Redesigning a nanobody against a reductase activating protein

The target was the anaerobic ribonucleoside-triphosphate reductase activating protein from Eubacteriales. Its site was a surface of loops and helices, mixing hydrophobic and charged residues.

Target sequence: MIISGLDKLTLLDYTGKVASIVFTGGCNFRCPYCHNGEMVKYPKNNIIAVEEVYDYLKKRVSVLDGVVISGGEPLIHEDIDDFMADIKELGYAIKLDTNGSCPEHLKKVIDKGLVDYVAMDIKGAPDKYGLITGRDSDDVSLTEKIKASVEIIMSSGVDYEFRTTYVKGLHDIEDAEEIGKLIRGAKRYFVQNYKESDRILVKLDDMGGVSDISLQPFEEDELKKIRNTITQYVGDVKVR

Starting nanobody: EVQLVESGGGLVQAGGSLRLSCVASGISSSVNFMAWYRQPPGNERDWVATILVNLTKEADSVKGRFTVSRDNAKNTLYLQMNSLEPEDTATYYCWDYWRKIWGQGTLVTVSS

This is the structural model for those sequences.
Amino acid sequence: MIISGLDKLTLLDYTGKVASIVFTGGCNFRCPYCHNGEMVKYPKNNIIAVEEVYDYLKKRVSVLDGVVISGGEPLIHEDIDDFMADIKELGYAIKLDTNGSCPEHLKKVIDKGLVDYVAMDIKGAPDKYGLITGRDSDDVSLTEKIKASVEIIMSSGVDYEFRTTYVKGLHDIEDAEEIGKLIRGAKRYFVQNYKESDRILVKLDDMGGVSDISLQPFEEDELKKIRNTITQYVGDVKVR
Amino acid sequence: EVQLVESGGGLVQAGGSLRLSCVASGISSSVNFMAWYRQPPGNERDWVATILVNLTKEADSVKGRFTVSRDNAKNTLYLQMNSLEPEDTATYYCWDYWRKIWGQGTLVTVSS
Repeated sequence: MIISGLDKLTLLDYTGKVASIVFTGGCNFRCPYCHNGEMVKYPKNNIIAVEEVYDYLKKRVSVLDGVVISGGEPLIHEDIDDFMADIKELGYAIKLDTNGSCPEHLKKVIDKGLVDYVAMDIKGAPDKYGLITGRDSDDVSLTEKIKASVEIIMSSGVDYEFRTTYVKGLHDIEDAEEIGKLIRGAKRYFVQNYKESDRILVKLDDMGGVSDISLQPFEEDELKKIRNTITQYVGDVKVR
Repeated sequence: EVQLVESGGGLVQAGGSLRLSCVASGISSSVNFMAWYRQPPGNERDWVATILVNLTKEADSVKGRFTVSRDNAKNTLYLQMNSLEPEDTATYYCWDYWRKIWGQGTLVTVSS
């Protein structure tokens, strides 16, 4: 497994806990607006030794409550289970950020009791998943994997959230209906607005003509419409 | 394994129109991040147009005359070329940004 980043302290990324964030390198998606673009495209540019991260967490367990496992996609790494087990043994709570493309691995880590909270990204409406993630648009197995991961999370008893970052130019307000149906009955969902950045995946390496493509945040009233649509399917929906 | 095959090139008079196609074949793939380039005789490849999901951008030299679009059901990228000028004479290539592959090209010749 590749660790491409470590945030030693966060007060915001694990609700109610003082935590560190471990960023794994590499992802099986190519979302144009991904703010972790460098660790997705160039995962080996900034490798942190797993032992160094473990030693830091061992030293800090008396003052930190949790660890967020994030990055590209943590579940593409088969050895992530052993790392999470070691961190749990130190006494940490673990929050897992995932894109949900690995339902069998997700079920395995949940069943082993390795995660205390799951945050799963819902990238868009099912018929747009391939377009938004750069995966094959005809790959029905991707949509089935996403649905399987949603079902695994909701039926497991693990605490969780679903969330979508909405990007004007890629998502439409009408996508909210299909997203709501996908996660119907979920405990909580967050509507997140795209934040403009020159560091997003699609803008790395300046590939001619791409720098002028306009990815925009939604207006506040548009986000409220999205929220209102999803509240028909999910009991706790917030803009975050 | 994934291949891009351009078609629709040919000889056309100035002021005319052509529609180029680029079919992505092999294992099914998304055409969500693609471009058209052109190589005039004796020159380097120049960027013509890009499509990213539902967003498009055309080079200033072709703005208002050329339109890029796609049909995901057919894994096909299109370039509609109108008001063609002799300066548009080139071999036209499609490019897949994520897979970093080129098509074989299709020749467009615009006569005066």

Every structure and outcome here was computed, and none was measured in an experiment. Numbering runs sequentially along each chain, without an antibody scheme. Each variant was compared with the best design so far, the parent sequence.

We begin in CDR1 with S28N/S30D. S28 rested against target D136, while S30 grazed the stretch around it. The variant ranked lower and had no reliable pose. Repulsion between the new aspartate and target D136 may have contributed.

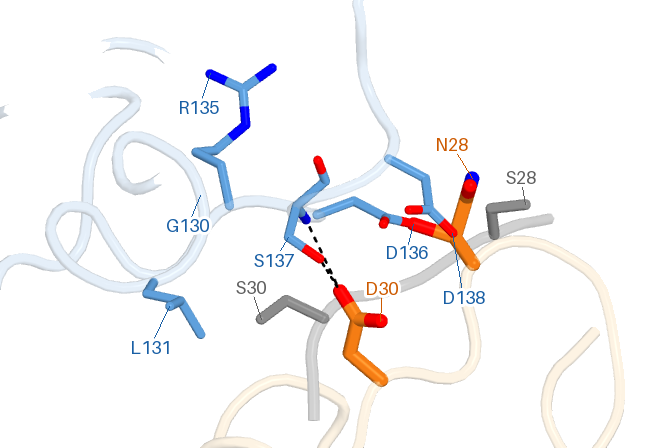
S28N/S30D near target L131, D136 and S137, with old side chains gray, new ones orange and target residues blue. Throughout, dashed lines are the polar contacts of just the one model drawn; only those that persist from model to model count as bonds in the text.

In CDR2, N54Y/L55Q replaced an asparagine that brushed target K128 and G169, and a leucine lying against target G169, I213 and L215. The modelled interaction got much weaker, with no convincing placement. Added bulk or lost hydrophobic packing could have been responsible.

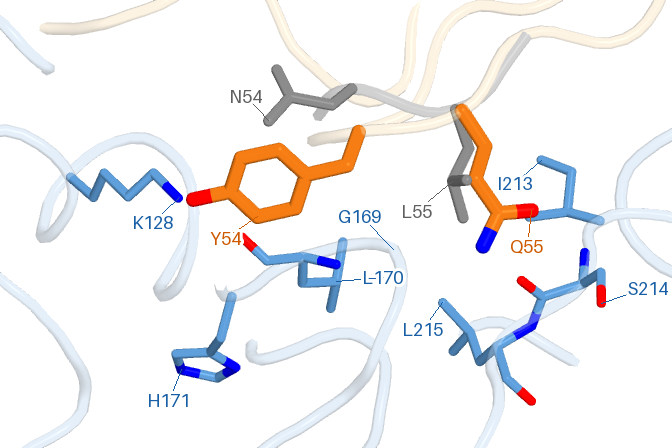
N54Y/L55Q laid onto the parent's pose, near target G169, I213 and L215.

S28H/L52M changed the serine beside target D136 and a CDR2 leucine touching target P32, V202 and I213. It ranked about level, so the parent sequence stayed. In a shifted pose, methionine met target P32, L170, I213 and L215, while histidine made little contact. Another hydrophobic side chain seemed acceptable at 52.

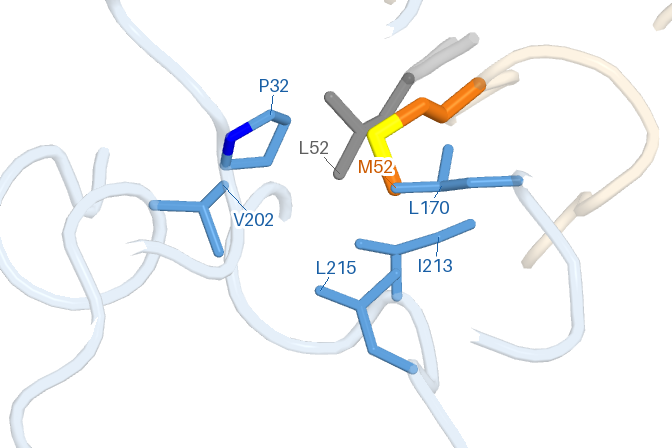
L52M among target P32, L170, V202, I213 and L215.

S28K/T50H altered that serine again, along with a CDR2 threonine touching target I213. This variant was less likely to bind, by the model, and its position was uncertain. Lysine might have suited the acidic target D136, but histidine may have been too large for the threonine's place.

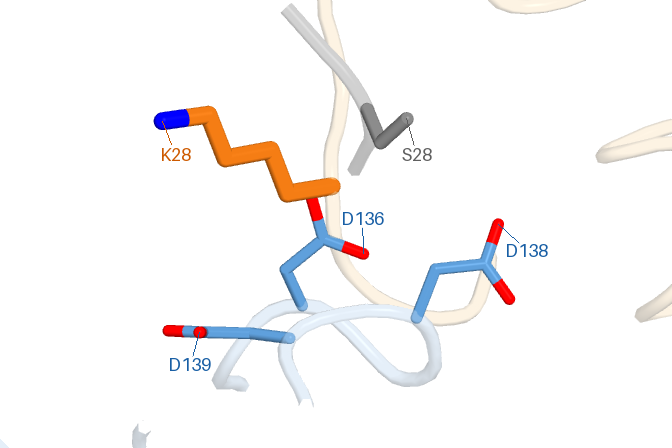
S28K laid onto the parent's pose, near target D136, D138 and D139.

Next came N32Y/W98Y. N32 in CDR1 hydrogen-bonded to the backbone of target L131, and W98 in CDR3 leaned on target R30 and L201. The variant ranked higher and became the parent sequence. Both tyrosines touched target L131, and Y98 bonded to its backbone while reaching target P32 and G134. The pose shifted, bringing framework Y37 against target M207. A ring tipped with a hydroxyl plausibly suited this exposed backbone, though neither replacement was tested alone.

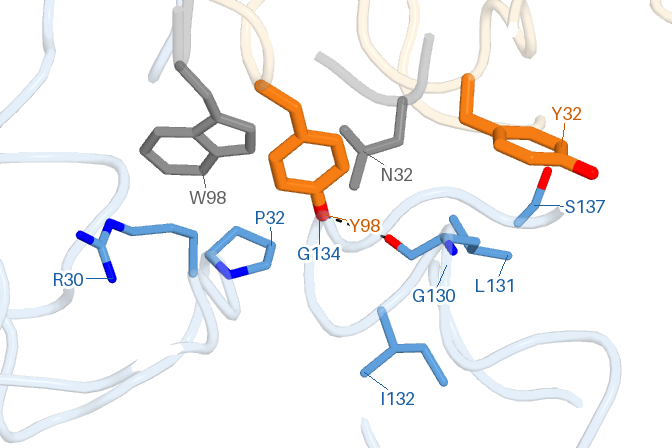
N32Y/W98Y near target R30, P32, L131 and G134.

L52N/V53G changed CDR2 residues that now covered target L170 and I213, and target L131, respectively. It ranked far lower, without a dependable pose. A polar amide and a glycine were probably poor partners for these greasy side chains.

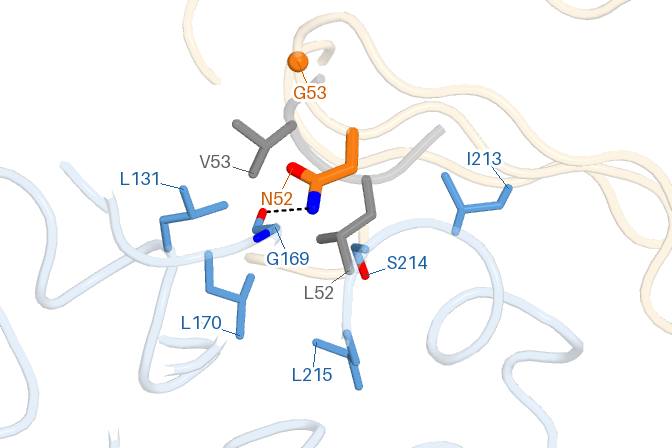
L52N/V53G near target L131, L170 and I213.

In L55I/Y97N, the leucine had been touching target G169, while the CDR3 tyrosine lay against target V202 and hydrogen-bonded to target D205. The modelled interaction got stronger, and both replacements were kept. I55 reached target I213 as well as G169. N97 preserved the hydrogen bond and touched target V210, and binder Y32 gained a bond to target S137. A small polar residue apparently sufficed at 97, but the credit could not be divided.

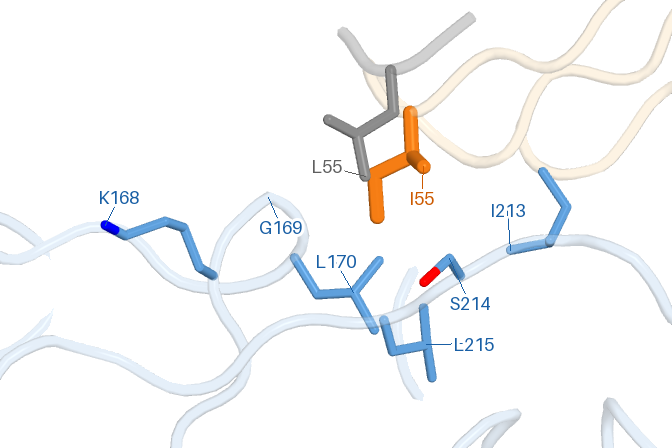
L55I near target G169, L170 and I213.

Y32W/Y98P replaced both recently introduced tyrosines. Y32 contacted target G130, L131 and S137, and Y98 contacted target R30, L131 and G134. By the model, binding became far less likely, and no clear pose emerged. Proline could supply neither the aromatic ring nor the hydroxyl, and tryptophan may have crowded its neighbours.

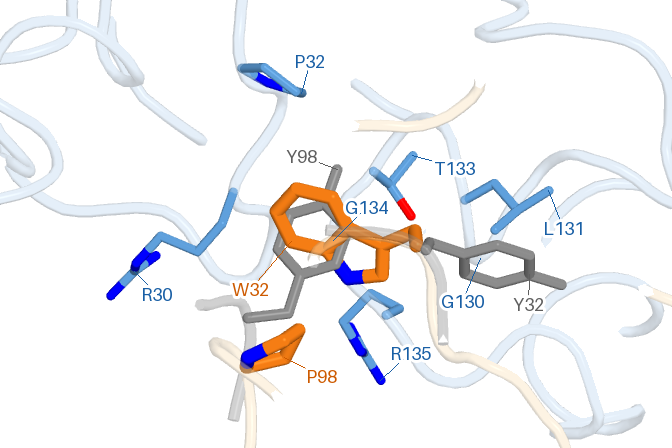
Y32W/Y98P near target R30, G130, L131 and G134.

Y32M/Y98D exchanged the same pair, with their hydrogen bonds to target S137 and L131. It ranked far below the parent sequence and could not be placed reliably. Aspartate was probably too short, and too costly to bury, to stand in for Y98.

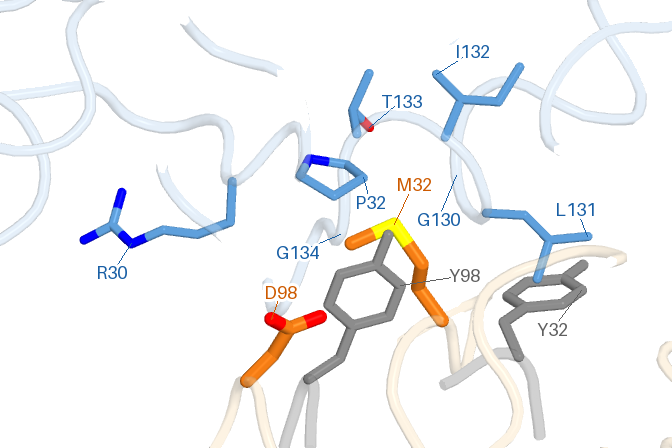
Y32M/Y98D near target R30, P32, L131 and G134.

S28G/T50D removed the side chain beside target D136 and changed the threonine lying on target V210 and I213. The modelled interaction weakened sharply, leaving the pose unresolved. A charge against those hydrophobic residues was a likely cost, although glycine could also have loosened CDR1.

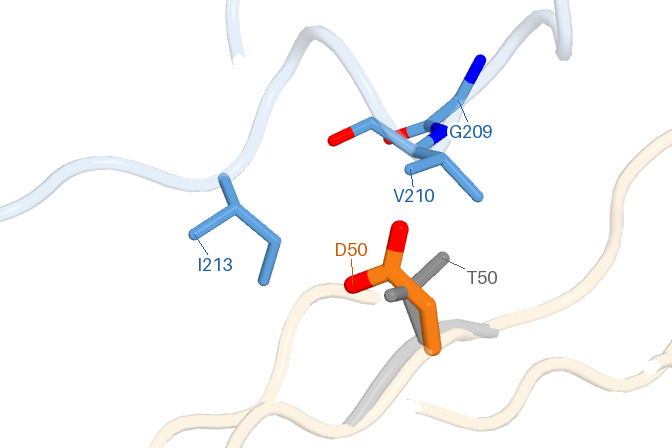
T50D laid onto the parent's pose, near target G209, V210 and I213.

N97I/K100S concerned target D205, which took a hydrogen bond from N97 and a salt bridge from K100. The ranking fell a long way, and no trustworthy complex appeared. The aspartate had presumably lost both of these CDR3 partners.

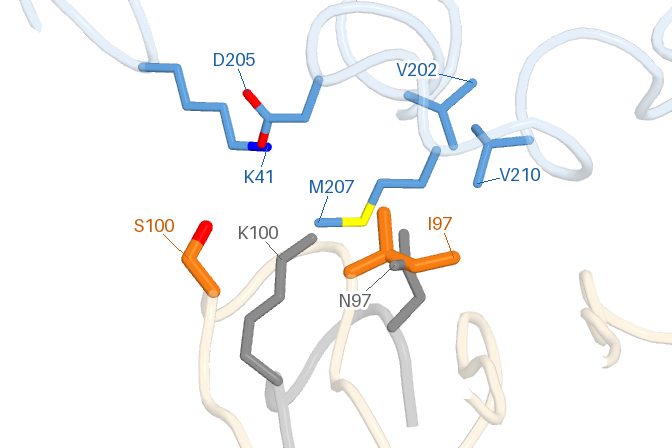
N97I/K100S near target D205, M207 and V210.

T56V/K57F changed CDR2 residues that only skimmed target I213 and, for the lysine, D212. The variant was much less likely to bind, by the model, and lacked a settled pose. Such light contacts did not explain so large a drop, though losing a positive charge near target D212 may have mattered.

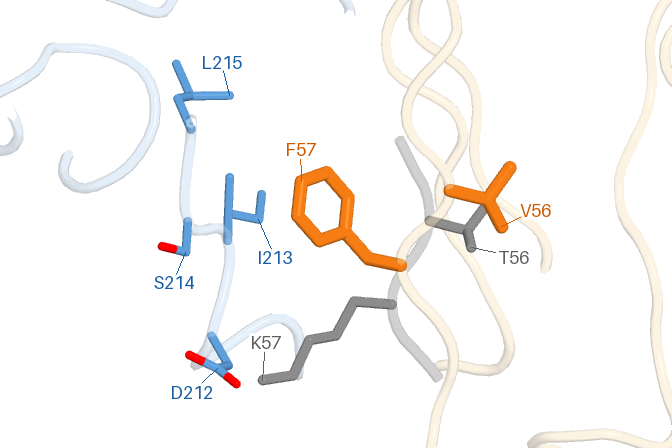
T56V/K57F near target D212 and I213.

With S30H/Y98T, the old serine hydrogen-bonded to target S137, and the tyrosine to the backbone of target L131. This one ranked lower. H30 lay against target L131 and S137, but T98 scarcely reached target G134. The lost tyrosine contacts seemed the likelier cause, consistent with the other variants that removed Y98.

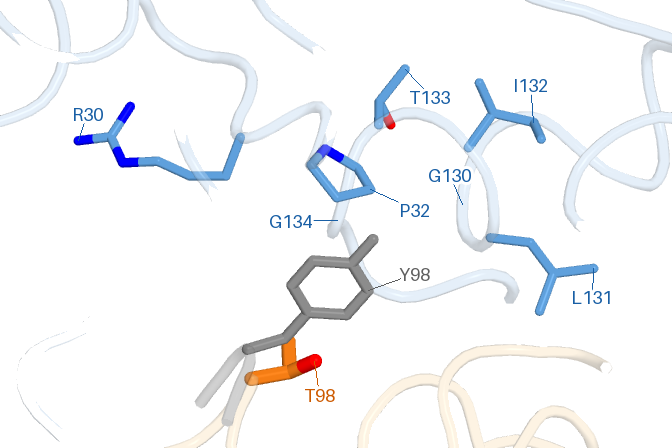
Y98T near target R30, P32, L131 and G134.

N97P/R99Q replaced the asparagine bonded to target D205 and a CDR3 arginine paired with target D136. The modelled interaction became far weaker, with no credible arrangement of the two proteins. Losing those polar links could account for it, as could proline distorting the loop.

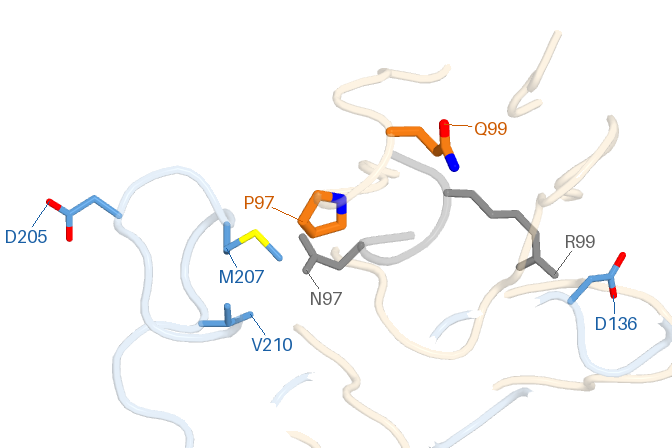
N97P/R99Q near target D136, D205 and V210.

Y32G/E58Y removed the ring touching target G130, L131 and S137, and changed a CDR2 glutamate that had no lasting target contact. It ranked higher and became the parent sequence. G32 hardly touched target L131, and Y58 found no steady partner. Elsewhere, binder T50 and N54 gained hydrogen bonds to the backbones of target G209 and G169, and L52 regained target I213. The new residues' own contacts did not explain the gain; perhaps CDR2 could now seat more closely.

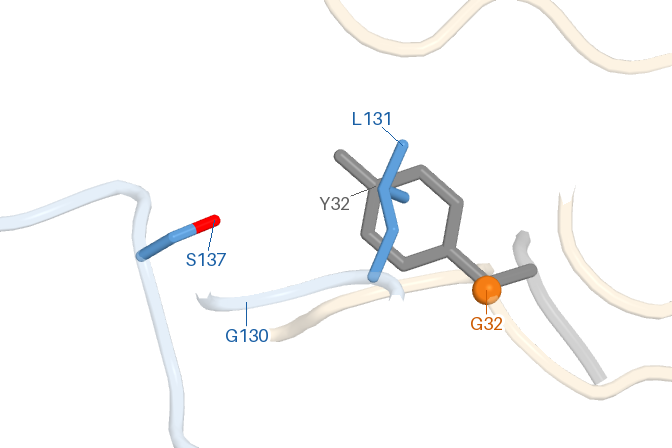
Y32G near target G130, L131 and S137.

W95M/N97R changed a CDR3 tryptophan resting on target M207 and the asparagine contacting target D205 and V210. It ranked much lower. M95 still touched target M207, and R97 formed a salt bridge with target D205, but binder T50 lost its bond to target G209 and K57 its salt bridge with target D212. An attractive new charge pair may have come at the expense of the wider fit.

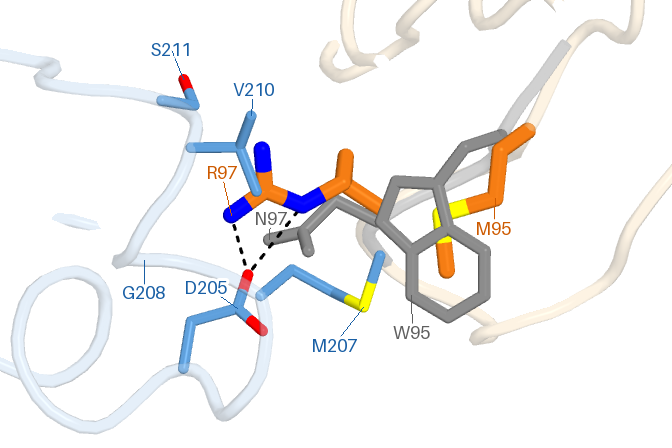
W95M/N97R near target D205, M207 and V210.

The best design therefore carried N32G/L55I/E58Y/Y97N/W98Y relative to the start. It ranked far higher than the starting nanobody, with a confidently predicted interface.

Final sequence: EVQLVESGGGLVQAGGSLRLSCVASGISSSVGFMAWYRQPPGNERDWVATILVNITKYADSVKGRFTVSRDNAKNTLYLQMNSLEPEDTATYYCWDNYRKIWGQGTLVTVSS

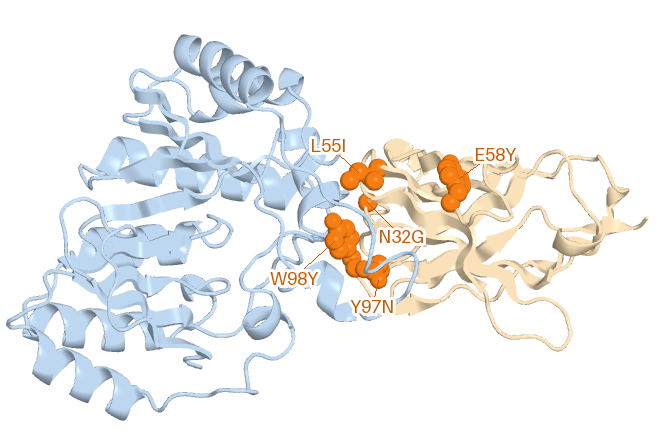
The whole final complex, with the target pale blue, the binder pale orange and side chains differing from the start as orange spheres.

So what did this target want? Replacements came in pairs, so each preference remains an inference. The predictions favored hydrophobic side chains at binder 52, 53 and 55, against target L131, L170 and I213, and a small, neutral threonine at 50. Binder aromatics F33, Y37, W95 and W102 covered the patch around target M207 and V210. Tyrosine was favored at 98, where it bonded to the backbone of target L131 and I132, while position 32 needed no side chain, at least alongside Y58.

Around that core, the predictions favored partners for the target's aspartates: binder N97 and K100 for D205, R99 for D136, K57 for D212, and N54 for D172. They disfavored variants that removed those partners, made the hydrophobic CDR2 residues polar, put charge or bulk at 50, lengthened 97 to arginine, or gave up the ring at 98.